# Shaping a minibinder for a bacterial peptidyl-prolyl isomerase

One phenylalanine stands out on this target, a bacterial peptidyl-prolyl cis-trans isomerase. It projects from a strand, and the starting minibinder, a chain of 94 residues, touches it with both a strand and a helix. All structures here, and all judgments of whether a change helps or harms binding, are computed rather than measured.

Target sequence: MIRADQGDTIKVKYTGRLDDGTVFDASPEDRPLKFIVGRGEVIPGFEEAVIGMYQGGRKTASVSPDKAYGPRREDLIEKVERSMLPDDVPLQVGRQLEVTPAEGPKFTVMVTGVDDETVTLDGNHPLAGRNLTFEIELLEVKKDPKDKPAPPTMN

Starting binder: QSPFKIKPFKGKPSEAPDGYRFEVKHSLKERQRIREENFNFLRAVLRIKKVIRDNPELSDEEILKRLEIDGELILFRDENGKVVGFRLRLNPPQ

That phenylalanine is target F107. The binder's first strand pairs with the target backbone around E98 and T100, a long loop follows, and the first helix lies across the target from Y69 to M84. Changes always refer to binder residues. Each variant is built on, and compared with, the best design so far, called the incumbent.

## F39S

The F39S variant looks, in prediction, like a large step backward. In the binder's helix, F39 rests against target L76, V109, L121, D122 and G123. With serine there, no reliable bound arrangement emerges. A small polar side chain presumably cannot fill this largely hydrophobic patch, and F39 stays.

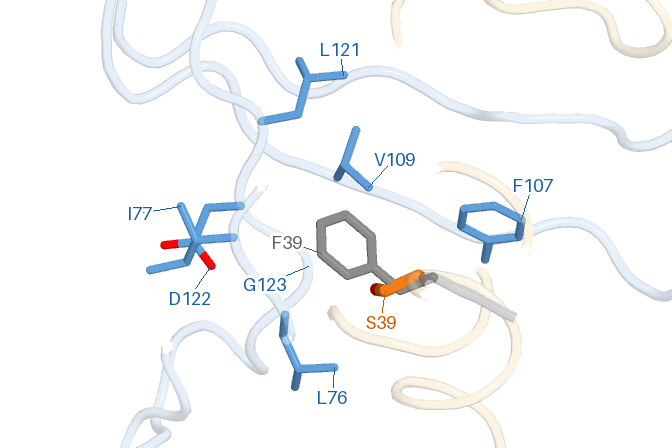
F39S near target L76, V109 and L121, with the old side chain gray, the new one orange and target residues blue. The close-ups each come from a single predicted structure, whose polar contacts are dashed; a bond that most other predictions lack is treated as absent in the text.

## R21E and R47H

Introduced into the incumbent, R21E and R47H produce a predicted loss in binding. Binder loop residue R21 only grazes target E41, while helix residue R47 forms a salt bridge with target E78. Neither replacement holds a steady contact, and the binder shifts, bringing its E36 near the like-charged target D75. Removing positive charge beside acidic residues may be the cost, though the changes cannot be separated. Both are discarded.

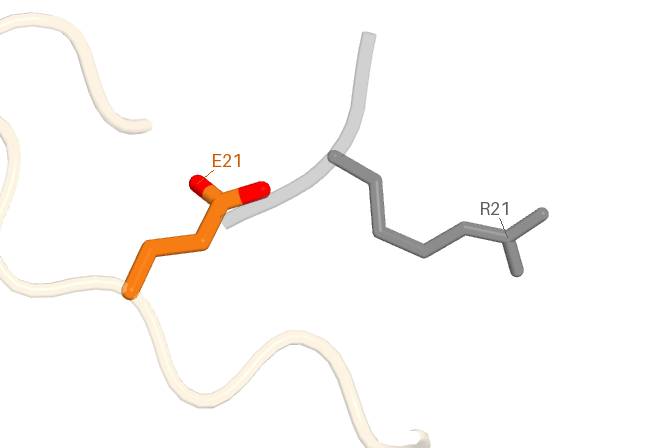
R21E, with the old binder laid onto the new pose and no target residue close enough to draw.

## L42E

The L42E change severely compromises predicted affinity. Binder L42, a helical turn from F39, leans on target F107, and the glutamate variant yields no trustworthy pose. Burying a carboxylate beside an aromatic ring probably strips away its water without offering a partner. Leucine remains.

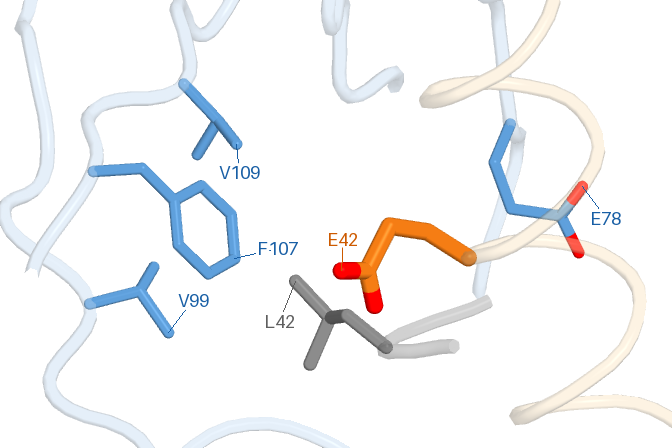
L42E laid onto the earlier design's pose, near target E78, V99, F107 and V109.

## F9Y and F22I

The variant with F9Y and F22I looks like an improvement in the model. Just past the binder's first strand, Y9 keeps the phenylalanine's backbone hydrogen bond to target Q96 and its packing on Q96 and E98.

Farther along the loop, F22 scarcely reaches target E41, whereas I22 settles among target Y14, L33, V42, I43, F46 and F134, with backbone hydrogen bonds to D25 and I43. Binder D18 and G19 also gain hydrogen bonds to target H125, and binder Y20 meets target P126. The compact, branched side chain seems to fit a pocket that the ring does not enter. This variant becomes the incumbent.

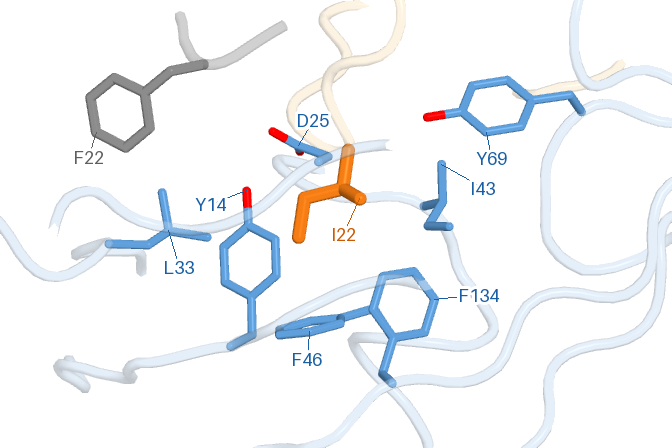
F22I among target Y14, L33, I43, F46 and F134, with the old binder laid onto the new pose.

## E23K

Added to the incumbent, E23K produces a large gain in predicted binding. Both side chains at this loop position touch target L33, so the local contacts do not explain it. Elsewhere, binder Y20 gains target F24, and binder R89 forms a salt bridge with target E103. A positive charge may suit the neighborhood of target E41, although no salt bridge appears there. K23 is carried forward.

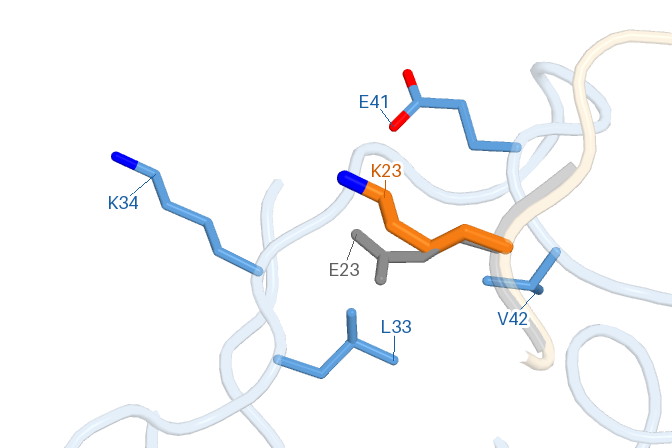
E23K beside target L33, K34, E41 and V42.

## R47K

The R47K change leaves predicted affinity about the same. Lysine keeps the positive charge on the binder's helix but only brushes target E78, so the arginine's salt bridge appears dispensable. The incumbent keeps R47.

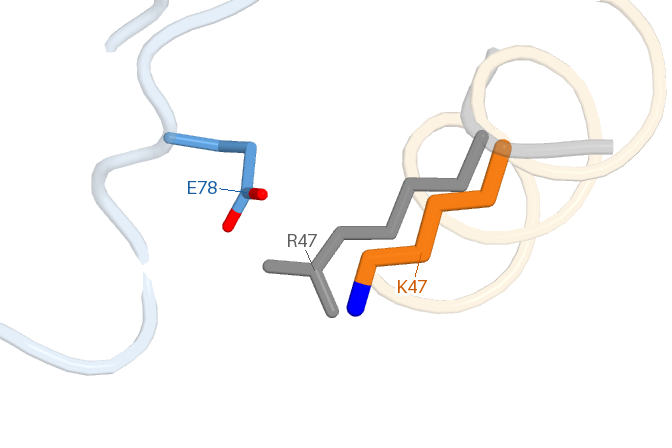
R47K beside target E78.

## P8D and A16I

Computationally, the P8D and A16I variant is a major setback. In the binder's strand, D8 retains proline's contact with target P90 and adds a salt bridge to target R95. In the loop, I16 packs against target T108, which alanine hardly reaches. Yet binder P17 loses target K106 and T108, and binder L46 loses target V80. The bulkier isoleucine may displace the loop, or aspartate may suit the strand poorly. Neither is kept.

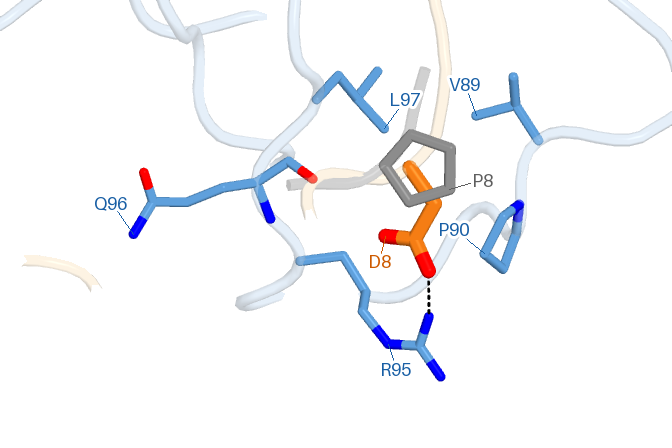
P8D near target V89, P90 and R95.

## Q32E

Placed in the incumbent, Q32E produces no net change in computed binding. In this design, helix residue Q32 merely skims the target loop around G70, P71 and R73. Glutamate does likewise, forming no salt bridge with R73. Such loose contact probably explains the tolerance, and Q32 stays.

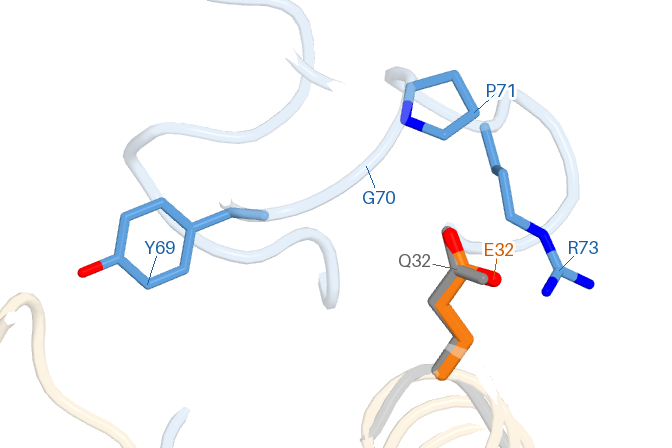
Q32E near target Y69, G70, P71 and R73.

## K10D

The K10D change spares predicted affinity. Binder loop residue K10 has no lasting contact, while aspartate forms a salt bridge with target R95. Meanwhile, the bridge from binder R89 to target E103 disappears. These effects may cancel, or both may be small, since surface ion pairs compete with water. The incumbent is unchanged.

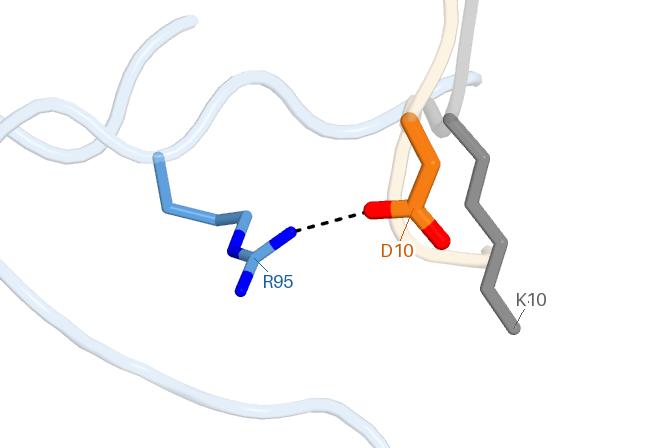
K10D beside target R95.

## Y9F

The Y9F reversion looks neutral in the model. Phenylalanine preserves the backbone bond to target Q96 and the packing on Q96 and E98, and also touches T108. The hydroxyl thus seems unimportant, which points to F22I as the source of the earlier paired gain. Y9 remains.

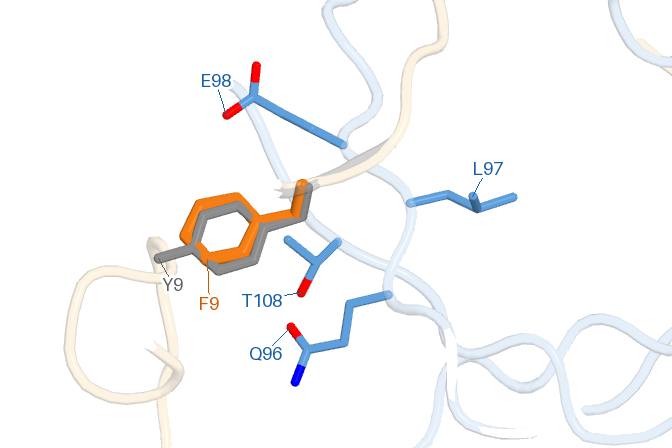
Y9F near target Q96, L97, E98 and T108.

## P8E

Introduced alone, P8E produces no appreciable change in predicted binding. Glutamate keeps the strand's contact with target P90, and both packs against target R95 and forms a salt bridge with it. Position 8 can therefore accept an acid. This casts suspicion on A16I in the earlier pair, although the shorter aspartate may behave differently. P8 stays.

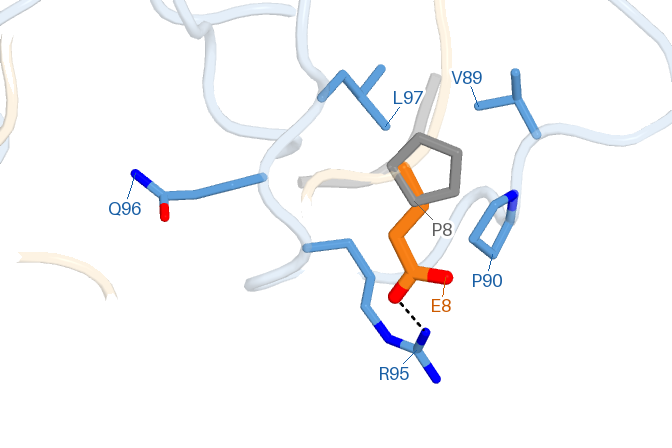
P8E near target V89, P90 and R95.

## P17M

The P17M change preserves modelled affinity. Methionine gives up the loop proline's contacts with target K106 and T108, while binder Y9 gains target L97 and T108. Either the neighboring packing compensates or the proline's contacts contribute little. The change is not adopted.

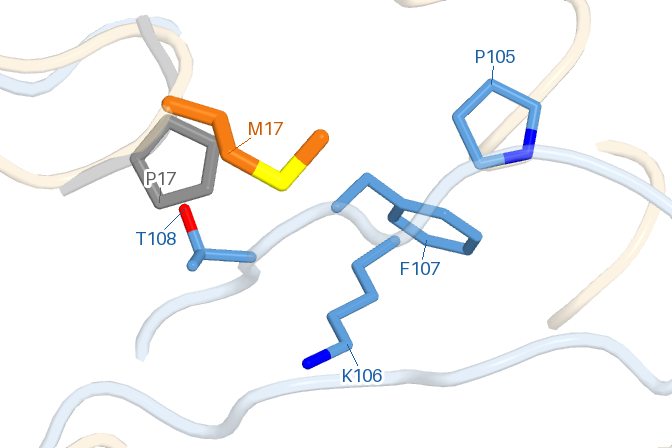
P17M near target P105, K106, F107 and T108.

## K5R and R89A

The K5R and R89A variant is predicted to be much weaker. Binder position 5 keeps its backbone hydrogen bond to target T100. Alanine, in the binder's third strand, removes the salt bridge to target E103, and the helix also loses contacts from R47 to target E78 and from K50 to target E81. Because the E103 bridge also vanishes with K10D at no net cost, its loss is an incomplete explanation. Both changes are dropped.

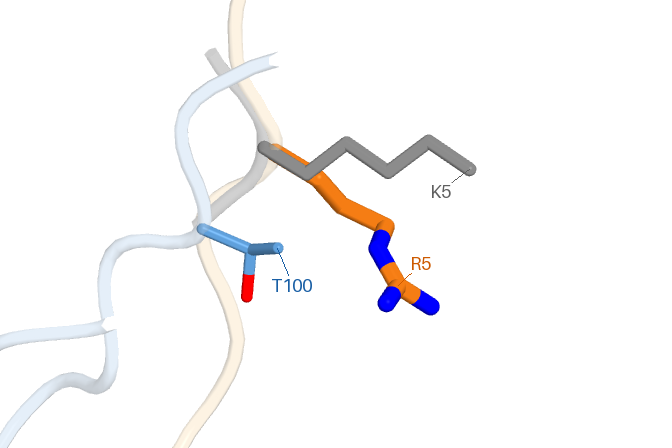
K5R beside target T100.

## I22V and R35H

Together, I22V and R35H produce a large loss in predicted binding. Valine, one carbon smaller, stays in the loop's pocket but no longer reaches target L33. In the helix, histidine retains the arginine's hydrogen bond to the backbone of target G123 and its packing on H125, but loses N124. Both may fill their sites less completely, and their shares of the loss are unknown. I22 and R35 remain.

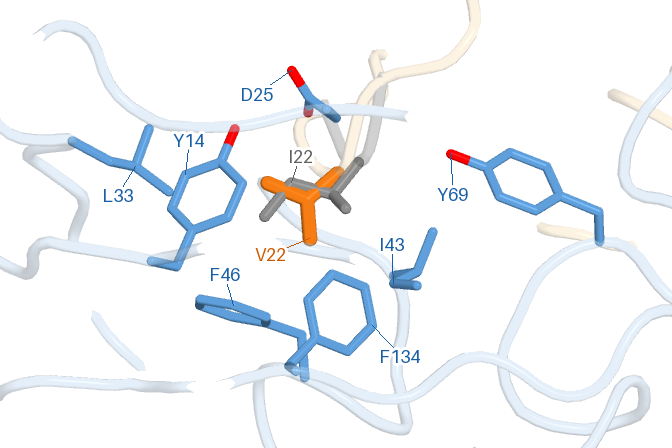
I22V among target Y14, L33, I43, F46 and F134.

## R31V and K49V

The R31V and K49V changes sharply reduce computed affinity. Binder R31 donates a hydrogen bond to the backbone of target A68, and binder K49 to that of target M84. Valine can do neither: V31 just brushes target H125, and V49 only packs on M84. Valine also favors helices less than these long side chains do, which may add to the loss. The pair is rejected.

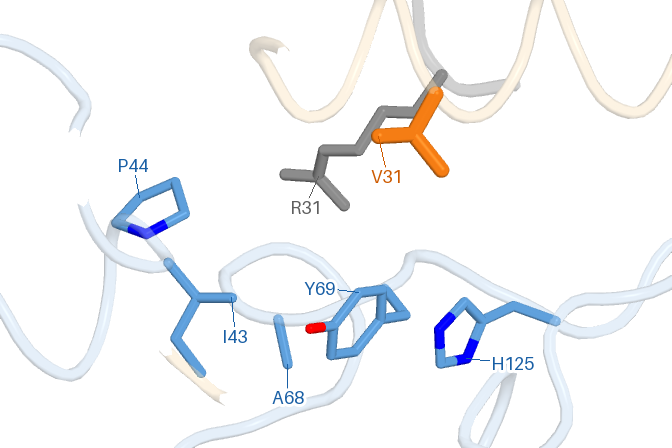
R31V near target A68, Y69 and H125.

## F39Y and K50Y

The F39Y and K50Y variant looks far weaker in prediction. Binder Y39 hydrogen-bonds to the backbone of target E78 and still touches L76, I77 and E78, but loses V109, L121 and G123. Binder Y50 trades a salt bridge with target E81 for a hydrogen bond to its backbone and packing on M84. The hydroxyl may draw ring 39 out of its hydrophobic seat, though the lost charge at 50 could also matter. Neither is retained.

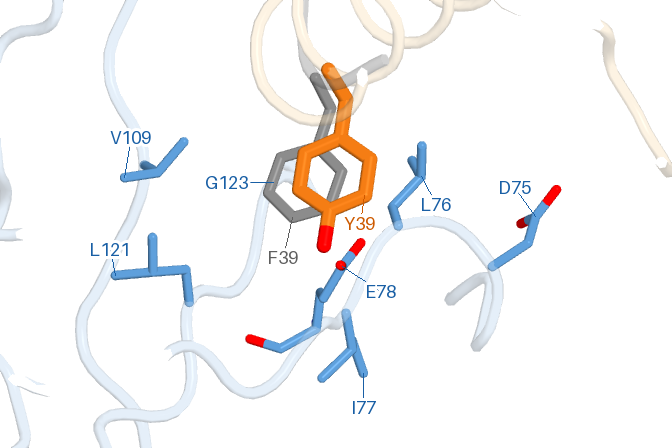
F39Y near target L76, E78, V109 and L121.

## F4L and Y20I

Introduced into the incumbent, F4L and Y20I produce a gain in predicted binding. Each replaces a ring with a smaller aliphatic side chain and keeps the same partners: target V99 for strand position 4, and target F24, P126 and L127 for loop position 20. Binder Y9 gains target L97 and T108, while binder I6 loses target V99. A closer fit is plausible, but the contacts reveal neither the cause nor which change matters. Both are carried forward.

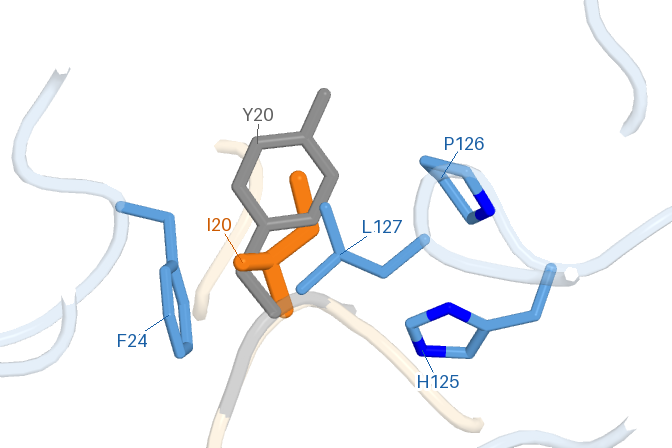
Y20I near target F24, H125, P126 and L127.

## The resulting design

This last variant is the best overall. It carries F4L, F9Y, Y20I, F22I and E23K, has a confidently modelled interface, and is predicted to bind far better than the starting design.

Final binder: QSPLKIKPYKGKPSEAPDGIRIKVKHSLKERQRIREENFNFLRAVLRIKKVIRDNPELSDEEILKRLEIDGELILFRDENGKVVGFRLRLNPPQ

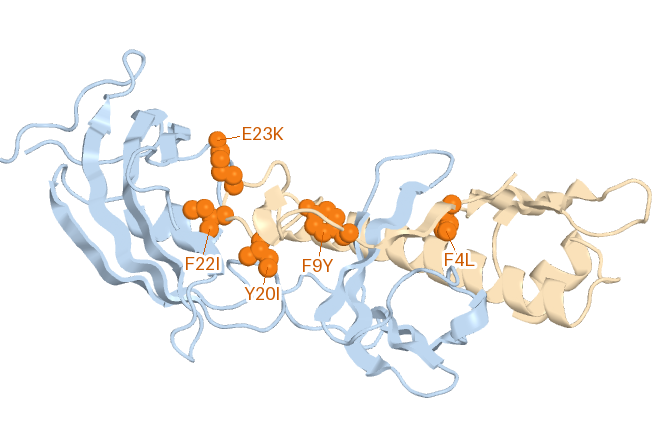
The final complex, with the target pale blue, the binder pale orange and side chains that differ from the start as orange spheres.

## What this target wants

The predictions favor hydrophobic anchors in two places. On the binder's helix, F39 covers target L76, V109 and L121, with L42 against F107. In the binder's loop, I22 occupies the pocket lined by target Y14, I43, F46 and F134, followed by lysine rather than glutamate at 23. The best design also has aliphatic residues at 4 and 20, and its first strand stays paired with the target's backbone.

Around these anchors, the predictions favor keeping the long, basic binder residues R31, R35, K49 and K50, which reach target backbone groups or E81, although each is changed only as part of a pair. Binder positions 8, 9, 10, 17, 32 and 47 each tolerate a substitution, and added salt bridges to target R95 bring no predicted gain. The clearest things to avoid are a small polar residue at 39 and a charge like glutamate's at 42, with more tentative warnings against tyrosine at 39, a smaller side chain at 22 and extra bulk at 16.